# Edits to an antibody Fv against a Nitrospira CsbD family protein

A tryptophan on one helix of the target, a CsbD family protein from Nitrospira, lies among the glutamates of a largely helical site. The binder is a 228-residue antibody Fv. All structures and binding effects here are computed estimates that only experiment could confirm.

Target sequence: MYNEDQFYGNWKQLKGALKENWGEFTDDDLLAIEGRTDRFEGKLQERYGERKEEVRAWVDEWLENHPYDARDQKN

Starting design: VH: EVQLLESGGGLVQPGGSLRLSCAASGFDLDKFPMNWVRQAPGKGLEWVSSIAANTDKTYYADSLKGRFTISRDNSKNTLYLQMNSLRAEDTAVYYCARGTILALDIWGQGTLVTVSS VL: QSVLTQPPSASGTPGQRVTISCTGTSSNIRRGRFFSWYQQLPGTAPKLLIYGENFRSSGVPNRFSGSKSGTSASLAISGLRSEDFADYYCGTSDNNSGIRVFGGGTRLEIK

Folding the sequences together gives this model.
């Protein structure tokens, strides 16, 4: 299960990577998610259904390789 | 049913060019990373190139040194590999493969390219 | 670019269990890389068996399984059958790029 802060803080890059690797997500889906894990889970279920666990496994590993420090996001 | 069918292989002289095609059916190839993988006679699998889902972002094995170009035509649901400056070591069966980032889950039966004088 | 090393051959008898190893650098095997295993029967195209954390491709019997530890990944085949005679390849993918790497392959013989 991915960390909500990491997901949100990395969303711009993650969105691009999702588009390149998990093409069932539409551009409208990706815009609507806005870095929110609850919205991502809804779109994930809609687009991938039975295969959603594959996408989750990839997102977990992707986020572990893209560390997020909340201090970097503050002024 | 999901299928990939390669074509365009054949005999070509060193220095020549050849374009391979891979027709996809049963899925929209623009939605998946697509790959070319080759296998020289009696040898193992060698990844050649890939193109990302939804974009024109491409990747190539270093050994190709810019001689090959992967592309796709979404209106024909077809993947291509343009091979230039062919060498004897390019002799192989070339497979088209559909990817997820996790694995290559659908493979064609391959098309043979023979580079010989 | 990383290299994946597999033994060139393995063997077993019907009903037994064998493992096929795949060893690479820490960048091949570590977190952020996904392993996959492919079976190639004589004269045929490769077929996906096992991938990711332990996902099994559709139609693949559960006697095929995969594992990862340190810089090594393994394919285990239990209840060996004569139809398991094939070449087996491991592969990795980079979750930051579209680049893929295959091992050299292992020929499994059933004696």
């Amino acid at each position: 299960m991915y960390n909500e802060d990491q997901f949100y803080g990395n969303w711009k890059q993650l969105k691009g990577a999702l588009k390149e690797n998990w093409g069932e997500f539409t551009d409208d889906d990706l815009l609507a998610i806005e870095g929110r894990t609850d919205r991502f889970e809804g779109k994930l279920q809609e687009r991938y259904g039975e295969r959603k666990e594959e996408v989750r496994a990839w997102v977990d590993e992707w986020l572990e390789n893209h560390p997020y420090d909340a201090r970097d996001q503050k002024n | 049913e999901v299928q990939l069918l390669e074509s365009g292989g054949g005999l070509v002289q060193p220095g020549g060019s050849l374009r391979l095609s891979c027709a996809a059916s049963g899925f929209d190839l623009d939605k998946f990373p697509m790959n070319w993988v080759r296998q020289a006679p009696g040898k193992g699998l060698e990844w050649v190139s890939s193109i990302a889902a939804n974009t024109d972002k491409t990747y190539y094995a270093d050994s190709l040194k810019g001689r090959f170009t992967i592309s796709r035509d979404n209106s024909k649901n077809t993947l291509y590999l343009q091979m230039n400056s062919l060498r004897a070591e390019d002799t192989a069966v070339y497979y088209c493969a559909r990817g997820t980032i996790l694995a290559l889950d659908i493979w064609g039966q391959g098309t043979l390219v023979t580079v010989s004088s | 670019q990383s290299v994946l090393t597999q033994p060139p051959s393995a063997s077993g008898t019907p009903g037994q269990r064998v493992t096929i190893s795949c060893t690479g650098t820490s960048s091949n095997i570590r977190r952020g890389r996904f392993f996959s295993w492919y079976q190639q029967l004589p004269g045929t195209a490769p077929k996906l068996l096992i991938y990711g954390e332990n996902f099994r491709s559709s139609g693949v019997p559960n006697r095929f399984s995969g594992s990862k530890s340190g810089t090594s990944a393994s394919l285990a085949i239990s209840g060996l059958r004569s139809e398991d005679f094939a070449d087996y390849y491991c592969g990795t993918s980079d979750n930051n790029s579209g680049i893929r790497v295959f091992g050299g392959g292992t020929r499994l013989e059933i004696k």

Numbering is sequential along each chain. Binder residues carry the prefix VH or VL, and unprefixed residues belong to the target. Each round edits the running best, initially the starting design.

## Round 1: VH I101V

VH I101V makes no appreciable difference to predicted complex formation. In CDR-H3, VH Ile101 rests against Asn21, Trp22 and Trp58, and the shorter valine reaches the same residues, although VH Leu102 loses touch with Trp22. The extra methyl group appears dispensable. The starting design remains the running best.

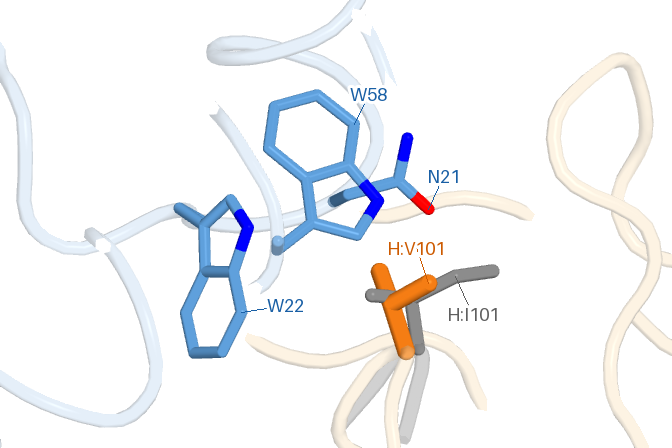
VH I101V beside target Asn21, Trp22 and Trp58, with the old side chain gray, the new one orange and target residues blue. These views use one predicted model apiece and draw its polar contacts as dashes; the text follows the consensus of the predictions, so the two can differ.

## Round 2: VH A52R and VH N54D

With VH A52R and VH N54D, binding is predicted to be far looser than in the running best. In CDR-H2, VH Ala52 lies against Glu20, while VH Asn54 touches Lys19 and hydrogen-bonds to its backbone. The new charges look complementary to those residues, but no reliable pose emerges, and the two effects cannot be separated here. Both edits are dropped.

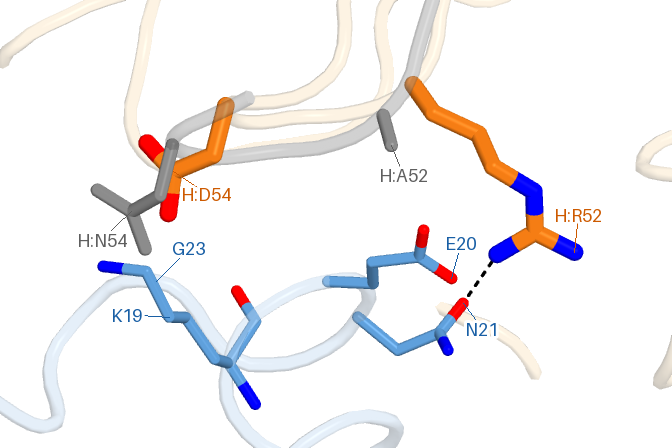
VH A52R and VH N54D with target Lys19, Glu20, Asn21 and Gly23.

## Round 3: VL Y51R

The prediction for VL Y51R places it far below the running best. The framework residue VL Tyr51 both packs against Glu54 and hydrogen-bonds to it. Arginine could in principle form a salt bridge, but the complex cannot be modeled with confidence, suggesting that opposite charge cannot replace the tyrosine's fit. The edit is discarded.

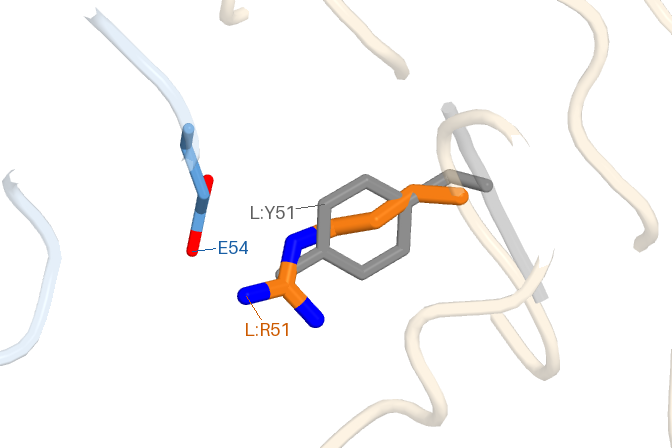
VL Y51R near target Glu54, with the variant laid onto the earlier design's pose.

## Round 4: VH I101L and VL N96D

When VH I101L and VL N96D are modeled together, the complex is destabilized. VH Leu101 keeps Trp58 but gives up Asn21 and Trp22, perhaps because it branches farther from the backbone. In CDR-L3, VL Asp96 preserves the asparagine's hydrogen bond to His66 but brings negative charge to an acidic surface. VH Lys57 gains packing against Glu20. Either edit could be responsible, and neither is kept.

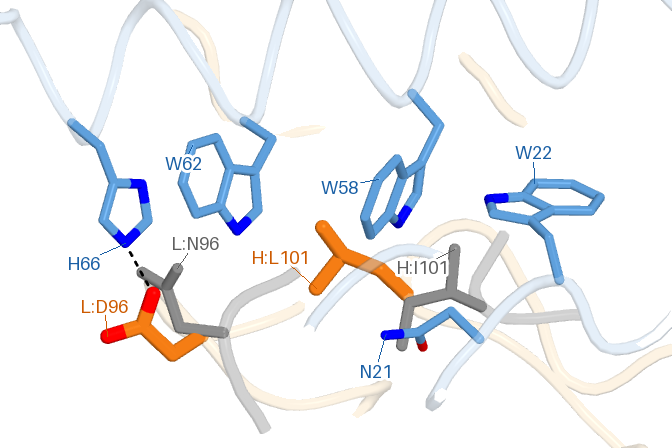
VH I101L and VL N96D with target Asn21, Trp22, Trp58, Trp62 and His66.

## Round 5: VH A52F and VL F34M

Relative to the running best, VH A52F with VL F34M is predicted to disfavor complex formation. VH Phe52 touches Glu20, as alanine does. In CDR-L1, VL Phe34 covers Ala57, Trp58 and Glu61, whereas methionine misses Trp58. VH Ile101 also loses Trp22, and VH Leu102 loses Trp22 and Glu54. Thinner packing around the tryptophans is a plausible cause, attributable to neither edit alone. The pair is set aside.

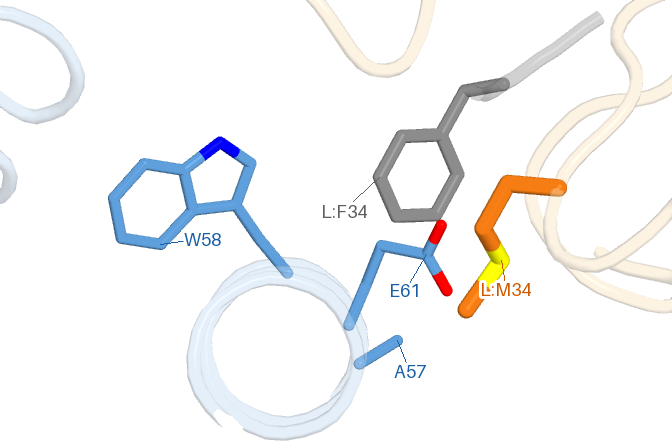
VL F34M with target Ala57, Trp58 and Glu61.

## Round 6: VH D105W

VH D105W brings a large predicted loss in complex formation. VH Asp105, in CDR-H3, only grazes Arg51, and the tryptophan variant has no dependable pose. So faint a contact hardly explains the loss, though added bulk or the missing negative charge might disturb the loop. The running best stands.

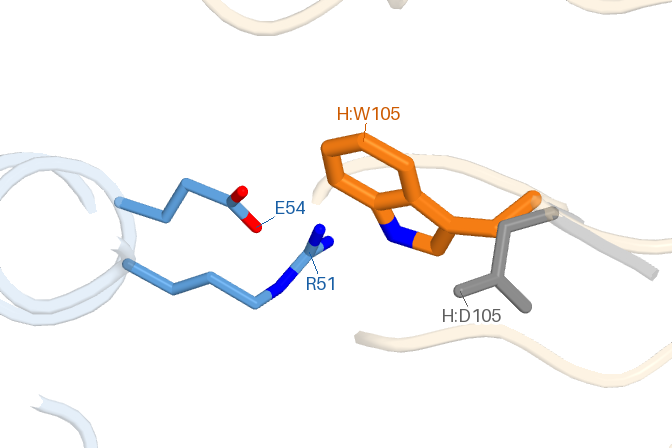
VH D105W with target Arg51 and Glu54.

## Round 7: VL Y51F and VL F55L

The pair VL Y51F and VL F55L is expected to bind far more loosely than the running best. The first edit removes the hydroxyl that bonds to Glu54. The second replaces a CDR-L2 ring spread over Glu53, Glu54 and Ala57. No credible pose is found, so their shares of the loss are unknown. Neither is retained.

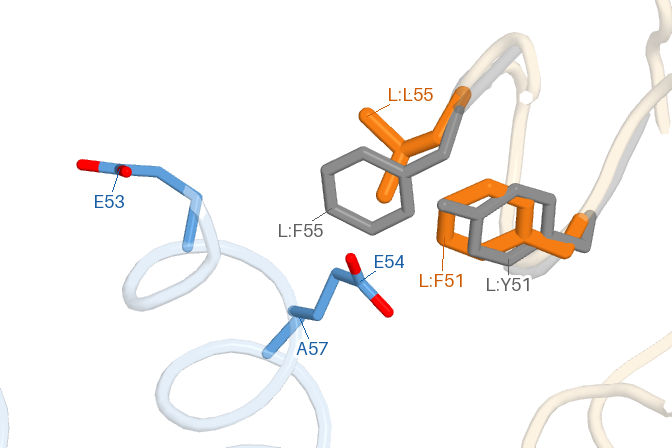
VL Y51F and VL F55L with target Glu53, Glu54 and Ala57.

## Round 8: VL G98L

The computed ranking puts VL G98L above the running best. VL Gly98, in CDR-L3, has no persistent target contact, while leucine brushes Glu20 and Asn21. Such light contact explains little, but leucine may fill spare space or restrict a flexible loop. The edit joins the running best.

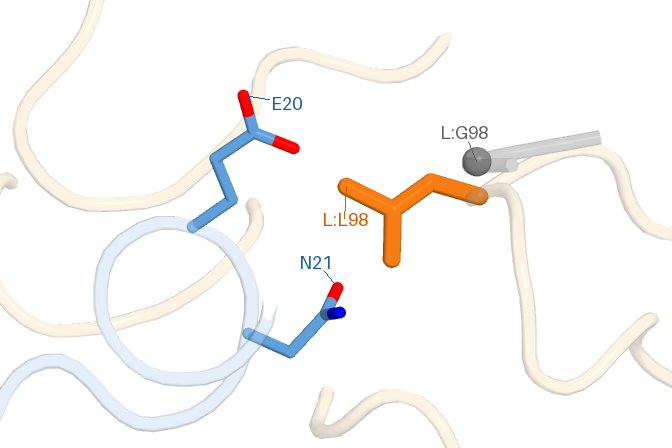
VL G98L with target Glu20 and Asn21.

## Round 9: VL N95V

Modeling VL N95V stabilizes the complex. In CDR-L3, VL Asn95 touches Glu61 and Trp62 and hydrogen-bonds to the Glu61 backbone. Valine forfeits that bond, keeps a bond from its own backbone to Trp58, and nestles against Trp58, Glu61, Trp62 and Asn65. VL Asn96 loses a hydrogen bond to Trp62. Broader nonpolar packing beside the tryptophans apparently outweighs these losses, and the edit is carried forward.

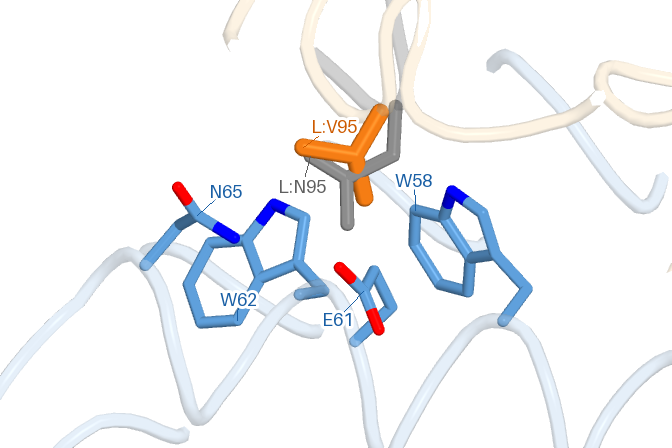
VL N95V with target Trp58, Glu61, Trp62 and Asn65.

## Round 10: VL Y51Q

Compared with the running best, VL Y51Q appears in the model to disfavor complex formation. Glutamine maintains the hydrogen bond to Glu54 but lacks the tyrosine's packing against it. The bond alone therefore seems insufficient, and VL Tyr51 stays.

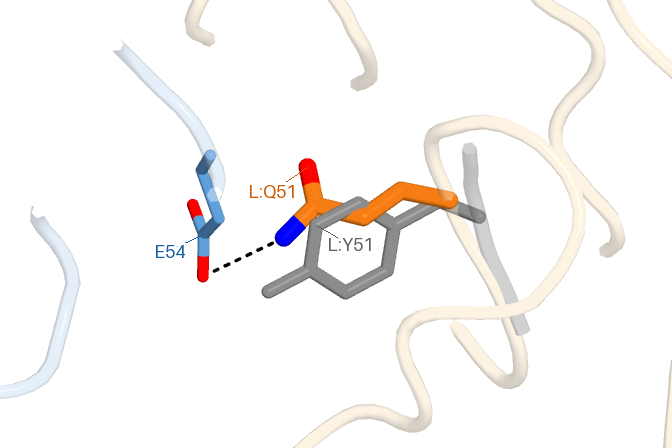
VL Y51Q with target Glu54.

## Round 11: VH N54D

The predicted consequence of VH N54D alone is a loss in complex formation. Aspartate still touches Lys19, but it lacks the amide that donates a hydrogen bond to the backbone there, and it sits near the like-charged Asp27. VH Thr55 gains contact with Lys19 and Glu20, while VH Lys57 loses its Glu20 salt bridge and VH Ile101 loses Trp22. A neutral donor seems better suited, and the edit is dropped.

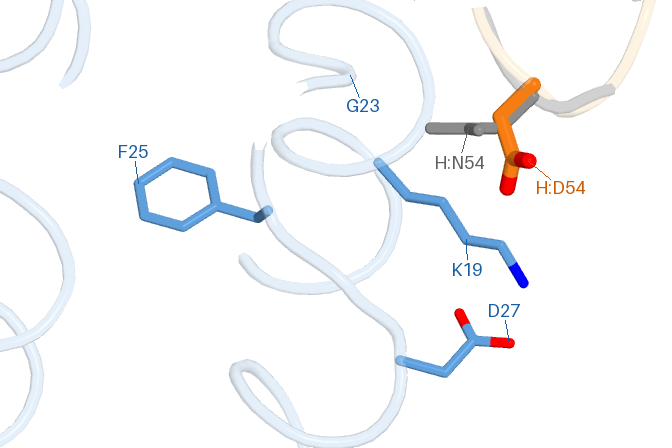
VH N54D with target Lys19, Gly23, Phe25 and Asp27.

## Round 12: VL Y51W

VL Y51W is predicted to bind far more loosely than the running best. Tryptophan lies against Glu54 without hydrogen-bonding to it. VL Phe34 picks up Ala57, and VL Val95 loses Asn65. Together with the earlier substitutions, this suggests that the position needs both a ring of tyrosine's size and its hydroxyl. The edit is not adopted.

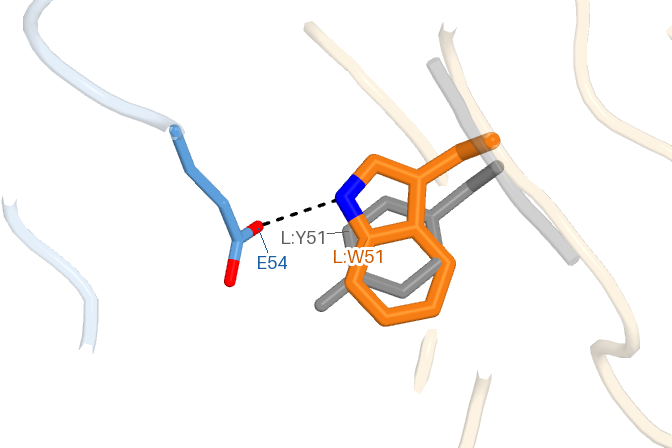
VL Y51W with target Glu54.

## Round 13: VH L102H

The calculation places VH L102H below the running best. Here VH Leu102, in CDR-H3, touches Trp22 and Glu54. Histidine keeps both, reaches Trp58 and hydrogen-bonds to the Glu54 backbone. These added contacts do not explain the result, though burying a polar ring beside the tryptophans may be costly. Leucine is retained.

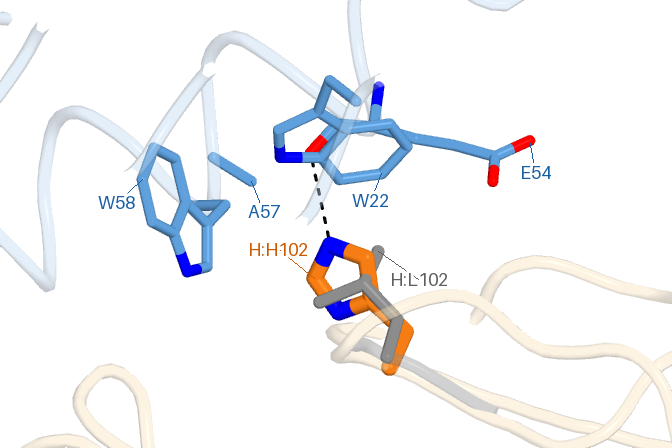
VH L102H with target Trp22, Glu54, Ala57 and Trp58.

## Round 14: VH I101S and VH D105E

When VH I101S and VH D105E are modeled together, the complex is stabilized. VH Ser101 gives up Trp22 but adds hydrogen bonds to Asn21 and Trp58 while still touching both. VH Glu105 keeps the Arg51 salt bridge that aspartate forms in the running best, although it approaches the like-charged Glu54. VH Leu102 regains Trp58, and VL Val95 loses its backbone bond to that residue. Serine's hydroxyl may suit the nearby amide and indole groups, but neither edit is tested alone. Both are carried forward.

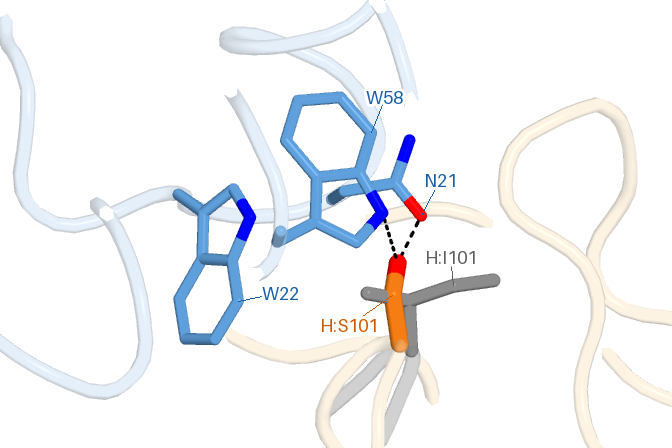
VH I101S with target Asn21, Trp22 and Trp58.

## Round 15: VH L102R

Relative to the running best, VH L102R is predicted to disfavor complex formation. Leucine contacts Trp22, Glu54 and Trp58, of which arginine keeps only Trp58 while forming a salt bridge with Glu61. VH Lys31 gains packing against Glu24, and VL Phe55 loses Glu53. As with histidine, a polar replacement seems a poor exchange for leucine's nonpolar fit. The edit is discarded.

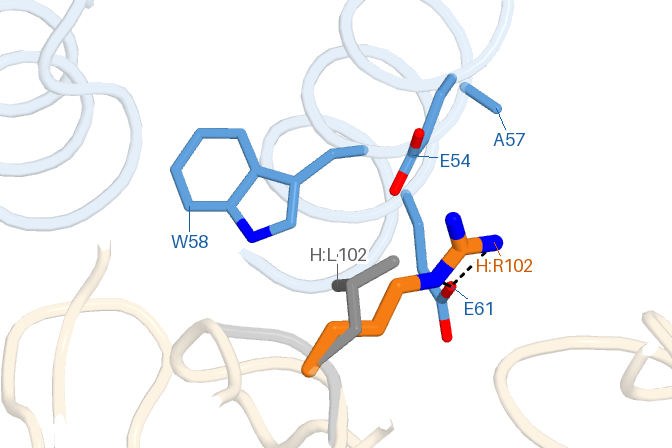
VH L102R with target Glu54, Ala57, Trp58 and Glu61, with the old binder laid onto the new pose.

## Round 16: VH K31I

VH K31I leaves predicted complex formation about the same. In CDR-H1, isoleucine preserves the lysine's packing and backbone-to-backbone hydrogen bond with Gly23, but loses its salt bridge with Glu24. That charge pair apparently contributes little. The running best keeps VH Lys31.

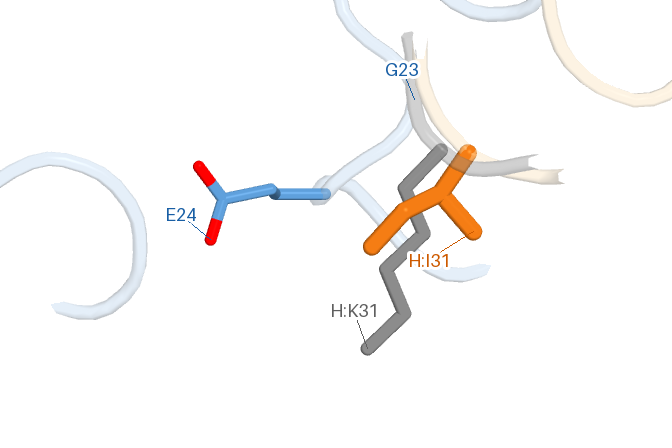
VH K31I with target Gly23 and Glu24.

## The final design

The best design overall carries VL G98L, VL N95V, VH I101S and VH D105E. Its predicted binding is far better than that of the starting design, and its interface is modeled with confidence.

Final design: VH: EVQLLESGGGLVQPGGSLRLSCAASGFDLDKFPMNWVRQAPGKGLEWVSSIAANTDKTYYADSLKGRFTISRDNSKNTLYLQMNSLRAEDTAVYYCARGTSLALEIWGQGTLVTVSS VL: QSVLTQPPSASGTPGQRVTISCTGTSSNIRRGRFFSWYQQLPGTAPKLLIYGENFRSSGVPNRFSGSKSGTSASLAISGLRSEDFADYYCGTSDVNSLIRVFGGGTRLEIK

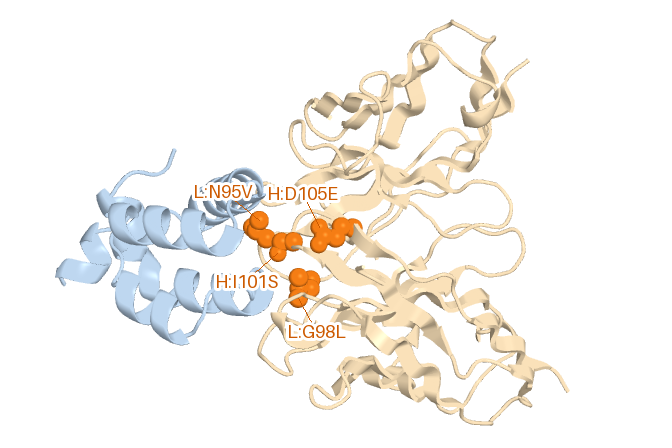
The final complex, with the target pale blue, the binder pale orange and side chains that differ from the start as orange spheres.

## What the target wants from a binder

The predictions favor nonpolar packing around Trp22, Trp58 and Trp62, supplied by VH Leu102, VL Val95 and probably VL Phe34. Leucine is also preferred to glycine at VL position 98. At VH position 101, isoleucine and valine are comparable, while serine, bonding to Asn21 and Trp58, is favored in combination with VH Glu105 opposite Arg51.

At Glu54, the models favor VL Tyr51 for its combined packing and hydrogen bond, with VL Phe55 alongside. At the Lys19 backbone they favor a neutral donor, VH Asn54. The Gly23 contact tolerates either lysine or isoleucine at VH position 31.

The predictions argue against replacing VL Tyr51, or placing polar residues at VH position 102, aspartate at VH position 54 or tryptophan at VH position 105. Although the site is acidic, no variant that introduces arginine improves predicted binding, so close fit appears to matter more than added opposite charge.